User: The target is phage tail protein E: MTSKATTTAHVSDAIELDSPVKRGEQTIDSLTLRKPTAGELRGVNLSDVLQLQTDALIKLIPRLSAPSLTEHEVRNMDPADLVQCGGEIAGFLLTKRAKGEAA

The starting minibinder is: SEQDRRNELLLRSMDRFWDVLERTGDIELARRSQPPLREPVGRIMVRAARAPEMEREWQARAEERRRAAQ

Structure prediction before any mutation:
Amino acid sequence: MTSKATTTAHVSDAIELDSPVKRGEQTIDSLTLRKPTAGELRGVNLSDVLQLQTDALIKLIPRLSAPSLTEHEVRNMDPADLVQCGGEIAGFLLTKRAKGEAA
Amino acid sequence: SEQDRRNELLLRSMDRFWDVLERTGDIELARRSQPPLREPVGRIMVRAARAPEMEREWQARAEERRRAAQ
């Protein structure tokens, strides 16, 4: 399921990172996460995502973040930042969904 | 894959939770309507249903469903 670029799009507020991600000359101070589709959950254990398990978040966050992070970058995130990102994703998945839509 | 199958079963279980909750207004009944879940996912769903913003949303949908069923 794709979302329109509107105020109803499921994208988090900006997450300001406690420990910005360094990417050579760039520094990423904040990011947003969008609500995953069912397809984006493939290969990732949904129960683990809902429980904020690190291995699941490392695989899933790269698919959802803007700017897009790599798994390596997520693996090296400050744990507090990782938990905040996981909380936003879990919140999306726990929000009431349209009937019959698999997220 | 087995992981993908488990994901689909869990998503369907979560849909059932919301459906029962919206039809009955009863969080405990919604929780019991789900098949046995591994770990605390069921408790996570109950906590989500009690969050103020989420409660307003499902209550609004429950009311809409009652009106549509008349």

Expert: All effects on binding described here, like the structures behind them, are computed predictions rather than laboratory measurements.

User: With the starting binder as the template, what does Leu11Ser/Glu22Tyr do?

Expert: Predicted affinity falls. In the binder's first helix, Leu11 rests against target Leu46, while Glu22 only grazes target Lys96. The variant cannot be placed reliably on the target. A small, polar serine probably covers Leu46 poorly, though the tyrosine may also contribute.

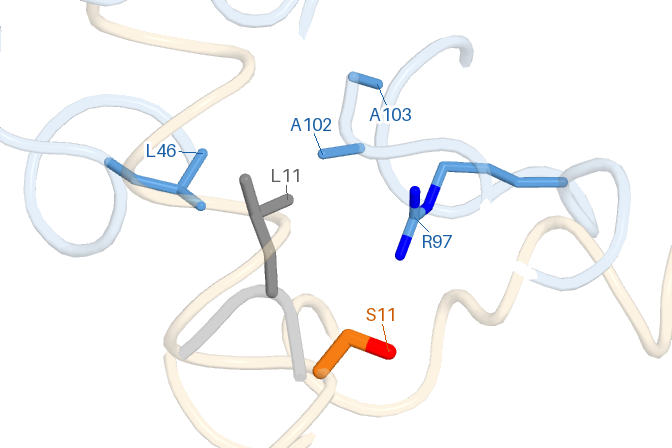
Leu11Ser overlaid on the template's pose, with the old side chain gray, the new one orange, and target Leu46, Arg97, Ala102 and Ala103 blue. Only one of the repeated predictions is pictured each time, with dashes for its possible hydrogen bonds; only those that persist from model to model count as bonds in the text.

User: What about Asp4Glu/Leu10Gly?

Expert: This variant is a poorer predicted binder. Binder Asp4 forms a salt bridge with target Arg42 and a hydrogen bond to the target's Gly43 backbone, while binder Leu10 lies against target Leu46 and Ser47. The new contacts are uncertain. Glutamate keeps the charge but may reach too far, and glycine both removes a nonpolar side chain and tends to loosen helices.

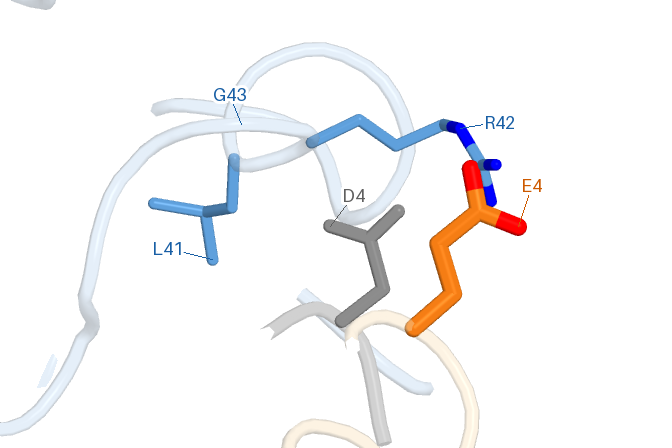
Asp4Glu on the template's pose, with target Leu41, Arg42 and Gly43.

User: How does Glu22Asp/Glu39Gly fare?

Expert: It is predicted to bind far more tightly and becomes the template. Where Glu22 hardly reached target Lys96, the shorter Asp22 forms a salt bridge with target Arg97, which gives up its pairing with binder Asp15. Binder loop position 39 has no lasting target contact before or after. Elsewhere, binder Val41 gains contact with target Leu50, and binder Met45 with target Leu94. The third helix may settle better against these leucines, but neither change can be credited alone.

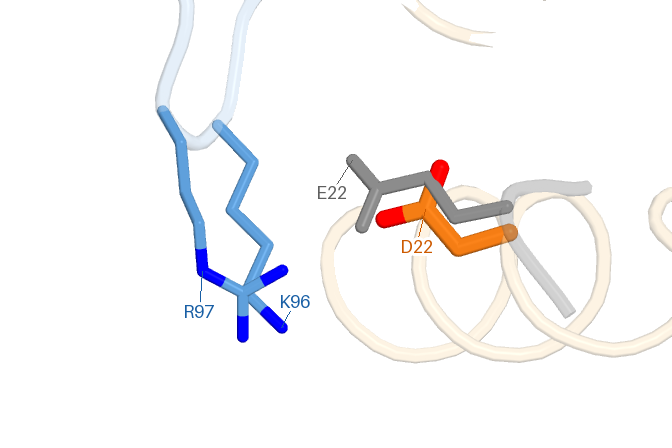
Glu22Asp with target Lys96 and Arg97.

User: And Gln3Ala/Glu57Trp?

Expert: Predicted affinity falls sharply. Binder Gln3 lies against target Val44 and Asn45, and alanine loses both contacts. In the binder's fourth helix, Trp57 reaches target Arg97 where glutamate had no steady partner, and binder Met14 also picks up target Leu93. These gains may fail to offset the loss at position 3, or the tryptophan may itself be costly.

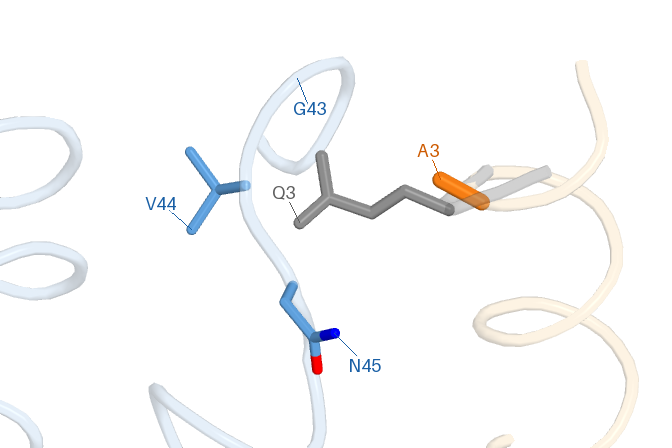
Gln3Ala with target Gly43, Val44 and Asn45.

User: What happens with Asp4Lys?

Expert: The variant is predicted to bind much more weakly. No dependable arrangement of the complex emerges. The binder's aspartate pairs with target Arg42 and bonds to the target backbone at Gly43, so lysine probably breaks both interactions while bringing two positive charges together.

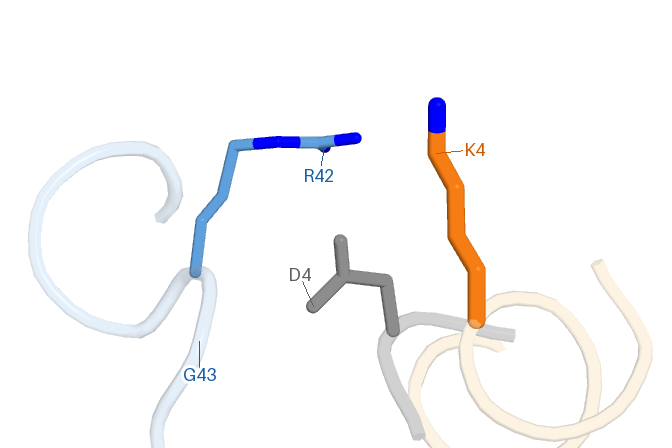
Asp4Lys on the template's pose, with target Arg42 and Gly43.

User: What does Asp4Tyr/Trp18Ile do?

Expert: It gives a far poorer predicted binder. Tyrosine removes the charge facing target Arg42. Binder Trp18 leans on target Lys96 and donates a hydrogen bond to the backbone of target Leu94, which an isoleucine side chain cannot do. Either loss could matter, and the variant's placement is too uncertain to show what replaces them.

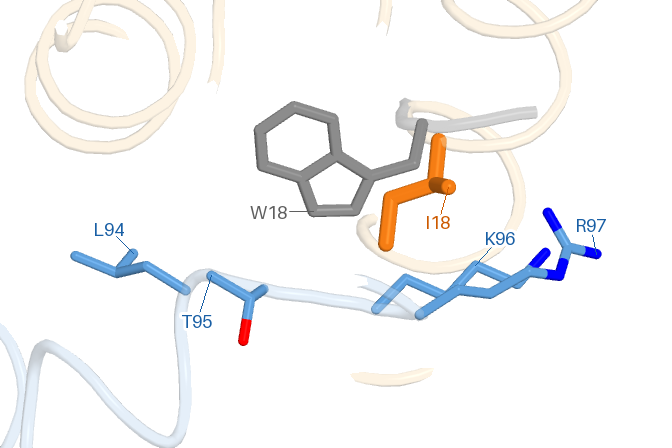
Trp18Ile on the template's pose, with target Leu94, Thr95, Lys96 and Arg97.

User: How about Ile44Phe/Glu57Phe?

Expert: Predicted affinity falls a long way. Ile44, in the binder's third helix, fits against target Gln51 and Leu94, whereas binder Glu57 has no regular target contact. The variant has no trustworthy pose. A rigid ring at position 44 may crowd the interface, but its effect cannot be separated from that of Phe57.

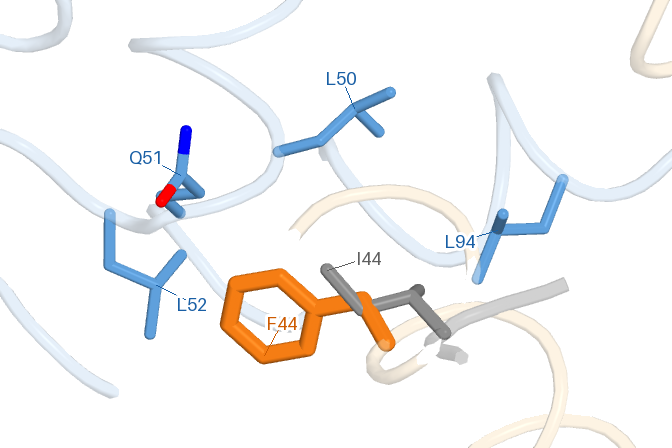
Ile44Phe with target Leu50, Gln51, Leu52 and Leu94.

User: And Val41Thr?

Expert: This is a much poorer predicted binder. Binder Val41 touches target Ser47 and Leu50, and with threonine the prediction no longer settles on a clear complex. The two side chains are nearly the same shape, so the likely cost is putting a hydroxyl where a methyl group suits the nonpolar surroundings.

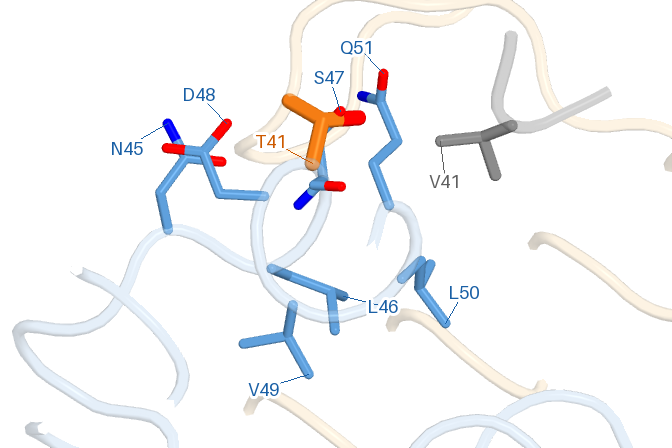
Val41Thr on the template's pose, with target residues Asn45 through Gln51.

User: What comes of Met45Ile/Glu53Gln?

Expert: Predicted affinity rises, and this variant becomes the template. Binder Ile45 meets target Leu94 as methionine did, and binder position 53 has no steady target partner in either form. The hydrogen bond from binder Asp4 to target Gly43 drops out. A less flexible side chain against Leu94 might help, but the contacts do not explain the gain.

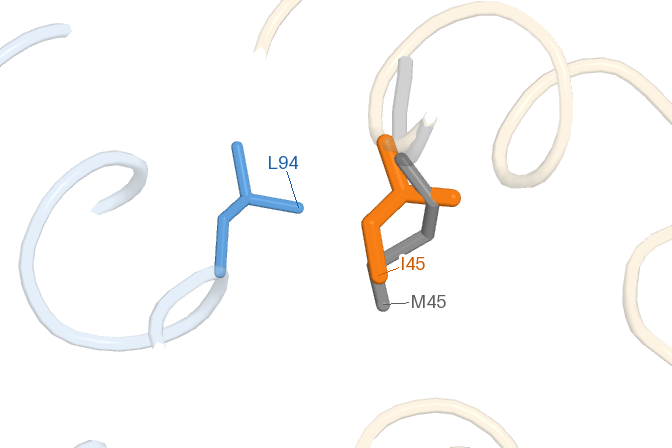
Met45Ile with target Leu94.

User: What about Gln3Ile?

Expert: It is predicted to bind more tightly and is carried forward as the template. The binder's glutamine touched target Val44 and Asn45 and bonded to the Asn45 backbone. Isoleucine instead sits against target Gly43 and Val44, and binder Asp4 regains its bond to Gly43. A sizeable nonpolar side chain seems to suit this target loop well.

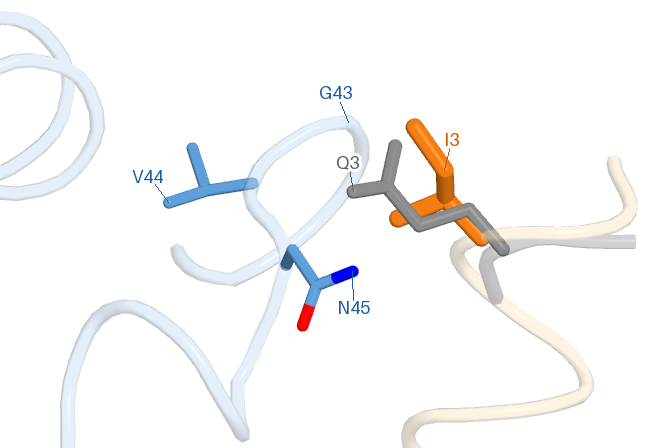
Gln3Ile with target Gly43, Val44 and Asn45.

User: How does Asn7Trp/Leu10Met compare?

Expert: Predicted affinity falls steeply. Binder Asn7 hydrogen-bonds to the target backbone at Leu41, Val44 and Leu46, with binder Leu10 alongside on target Leu46 and Ser47. The variant's contacts are unresolved. Tryptophan is probably too bulky here and cannot reproduce the amide's bonding pattern, while methionine's share is unknown.

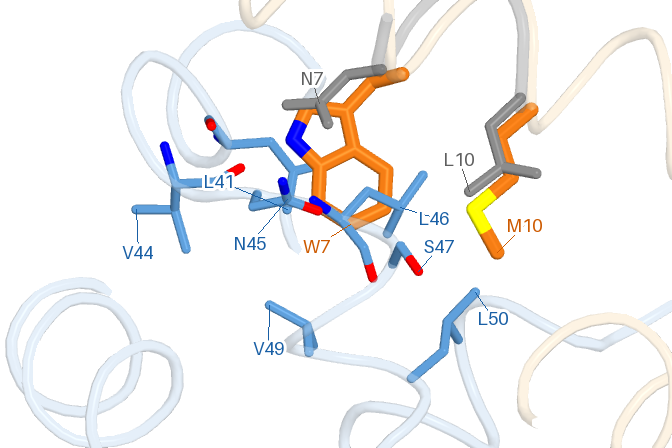
Asn7Trp/Leu10Met on the template's pose, with target residues including Leu41, Val44, Leu46 and Ser47.

User: And Ile3Leu/Arg23Asp?

Expert: Predicted affinity is about the same, so the template stays. Binder Leu3 keeps isoleucine's contacts with target Gly43 and Val44 and adds Asn45. Binder position 23 makes no persistent contact with either charge. This suggests that either nonpolar side chain can serve at position 3.

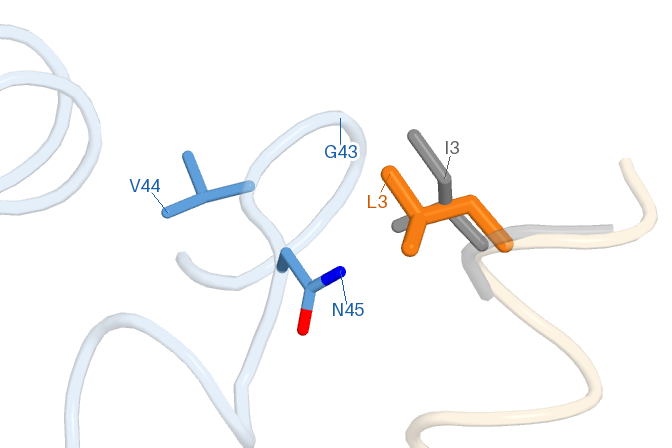
Ile3Leu with target Gly43, Val44 and Asn45.

User: What does Asn7Ile/Leu11Ser do?

Expert: The variant is predicted to bind far more weakly. It has no reliable placement, but both original binder residues touch target Leu46. Isoleucine cannot make the asparagine side chain's hydrogen bonds, and serine offers little of leucine's nonpolar surface, so both changes plausibly hurt.

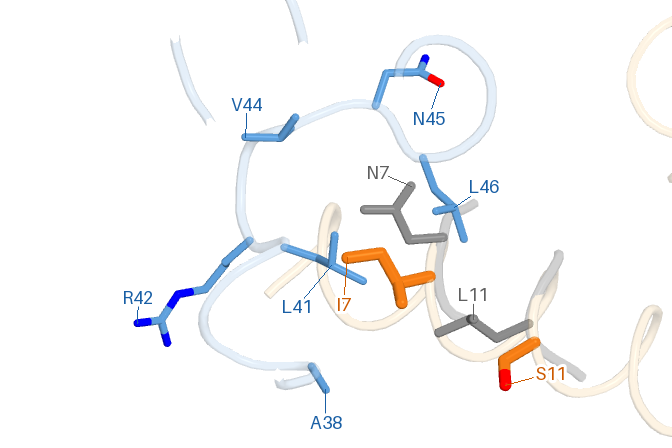
Asn7Ile/Leu11Ser on the template's pose, with target residues including Leu41, Val44 and Leu46.

User: How about Ile3Leu/Asn7Arg?

Expert: It is a far poorer predicted binder. Binder Ile3 and Asn7 both engage the target loop around Val44, and the variant's position there is undefined. Since Leu3 appears tolerated alongside Arg23Asp, arginine is the likelier cause. It can donate hydrogen bonds but is probably too long for asparagine's place.

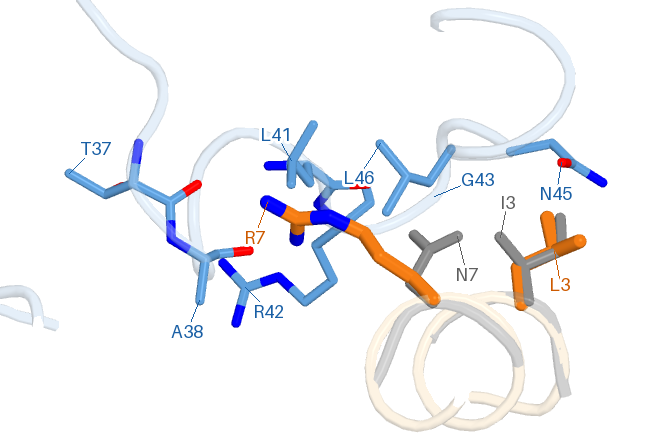
Ile3Leu/Asn7Arg on the template's pose, with target residues including Leu41, Arg42, Gly43 and Leu46.

User: What happens with Leu10Phe?

Expert: Predicted affinity falls greatly. Binder position 10 keeps target Leu46 but trades Ser47 for Leu50. Binder Ile3 gains target Asn45, and binder Val41 gains target Gln51. However, the binder's Asn7 loses its bond to target Leu41, its Met14 leaves target Leu50, and its Ile44 leaves target Leu94. The larger ring appears to displace its neighbors.

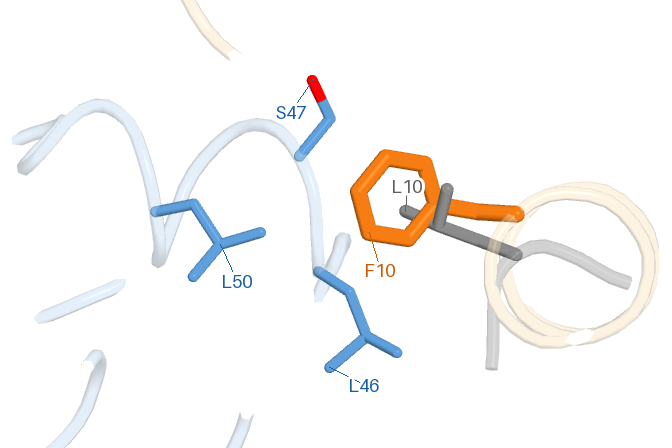
Leu10Phe with target Leu46, Ser47 and Leu50.

User: And Asn7Val/Val41Ala?

Expert: This variant is predicted to bind much more weakly. Valine at binder position 7 lacks the amide that bonds to the target backbone, and alanine at 41 has less reach toward target Ser47 and Leu50. Both may contribute, though no credible pose is available to show the new contacts.

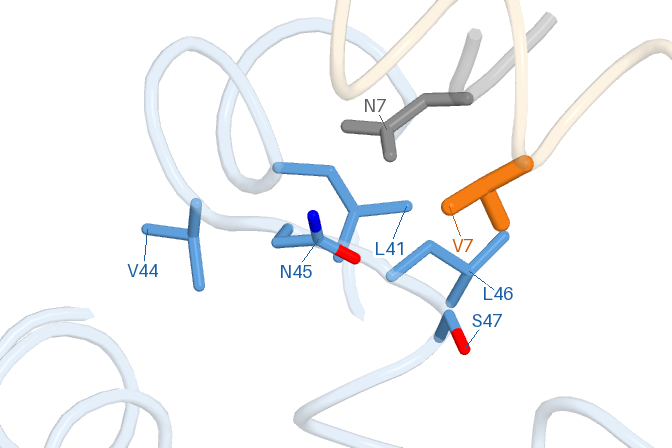
Asn7Val on the template's pose, with target Leu41, Val44, Asn45, Leu46 and Ser47.

User: Which variant ranks highest overall?

Expert: The template carrying Gln3Ile/Glu22Asp/Glu39Gly/Met45Ile/Glu53Gln does, and it is a far better predicted binder than the start. Its sequence is: SEIDRRNELLLRSMDRFWDVLDRTGDIELARRSQPPLRGPVGRIIVRAARAPQMEREWQARAEERRRAAQ

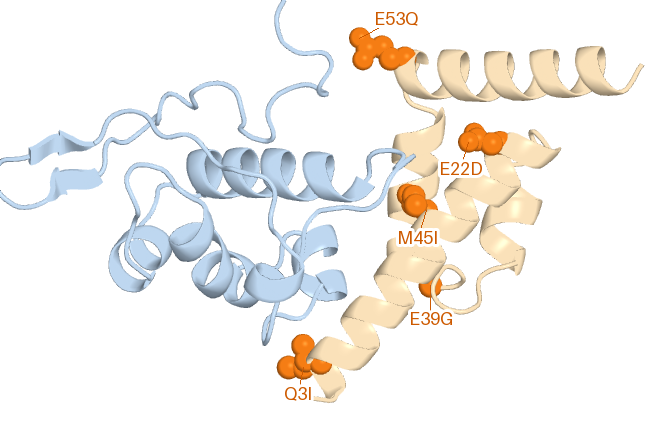
The whole final complex, with the target pale blue, the binder pale orange and side chains that differ from the start as orange spheres.

User: What does this target want from a binder?

Expert: Along the target stretch from Leu41 to Leu46, the predictions favor short polar side chains in precise places: binder Asn7 bonding to the backbone, and binder Asp4 beside target Arg42 and Gly43. Next to them, binder position 3 does well with isoleucine and apparently leucine.

Over target Leu46, Leu50 and Leu94, they favor a close-fitting nonpolar surface, supplied by binder Leu10, Leu11 and Met14 in the first helix and Val41, Ile44, Ile45 and Ala48 in the third. Binder Trp18 and Pro40 add contacts with target Lys96 and Gln51, respectively. Binder Asp22 and Gly39 are favored as a pair, although the salt bridge to target Arg97 is not among the final modelled contacts.

The clearest things to avoid in the binder are lysine at 4, phenylalanine at 10 and a polar side chain such as threonine at 41. On the less direct evidence of paired changes, the predictions also disfavor replacing Asn7 or Trp18, shrinking positions 3, 10 or 11, and placing an aromatic ring at 44 or 57.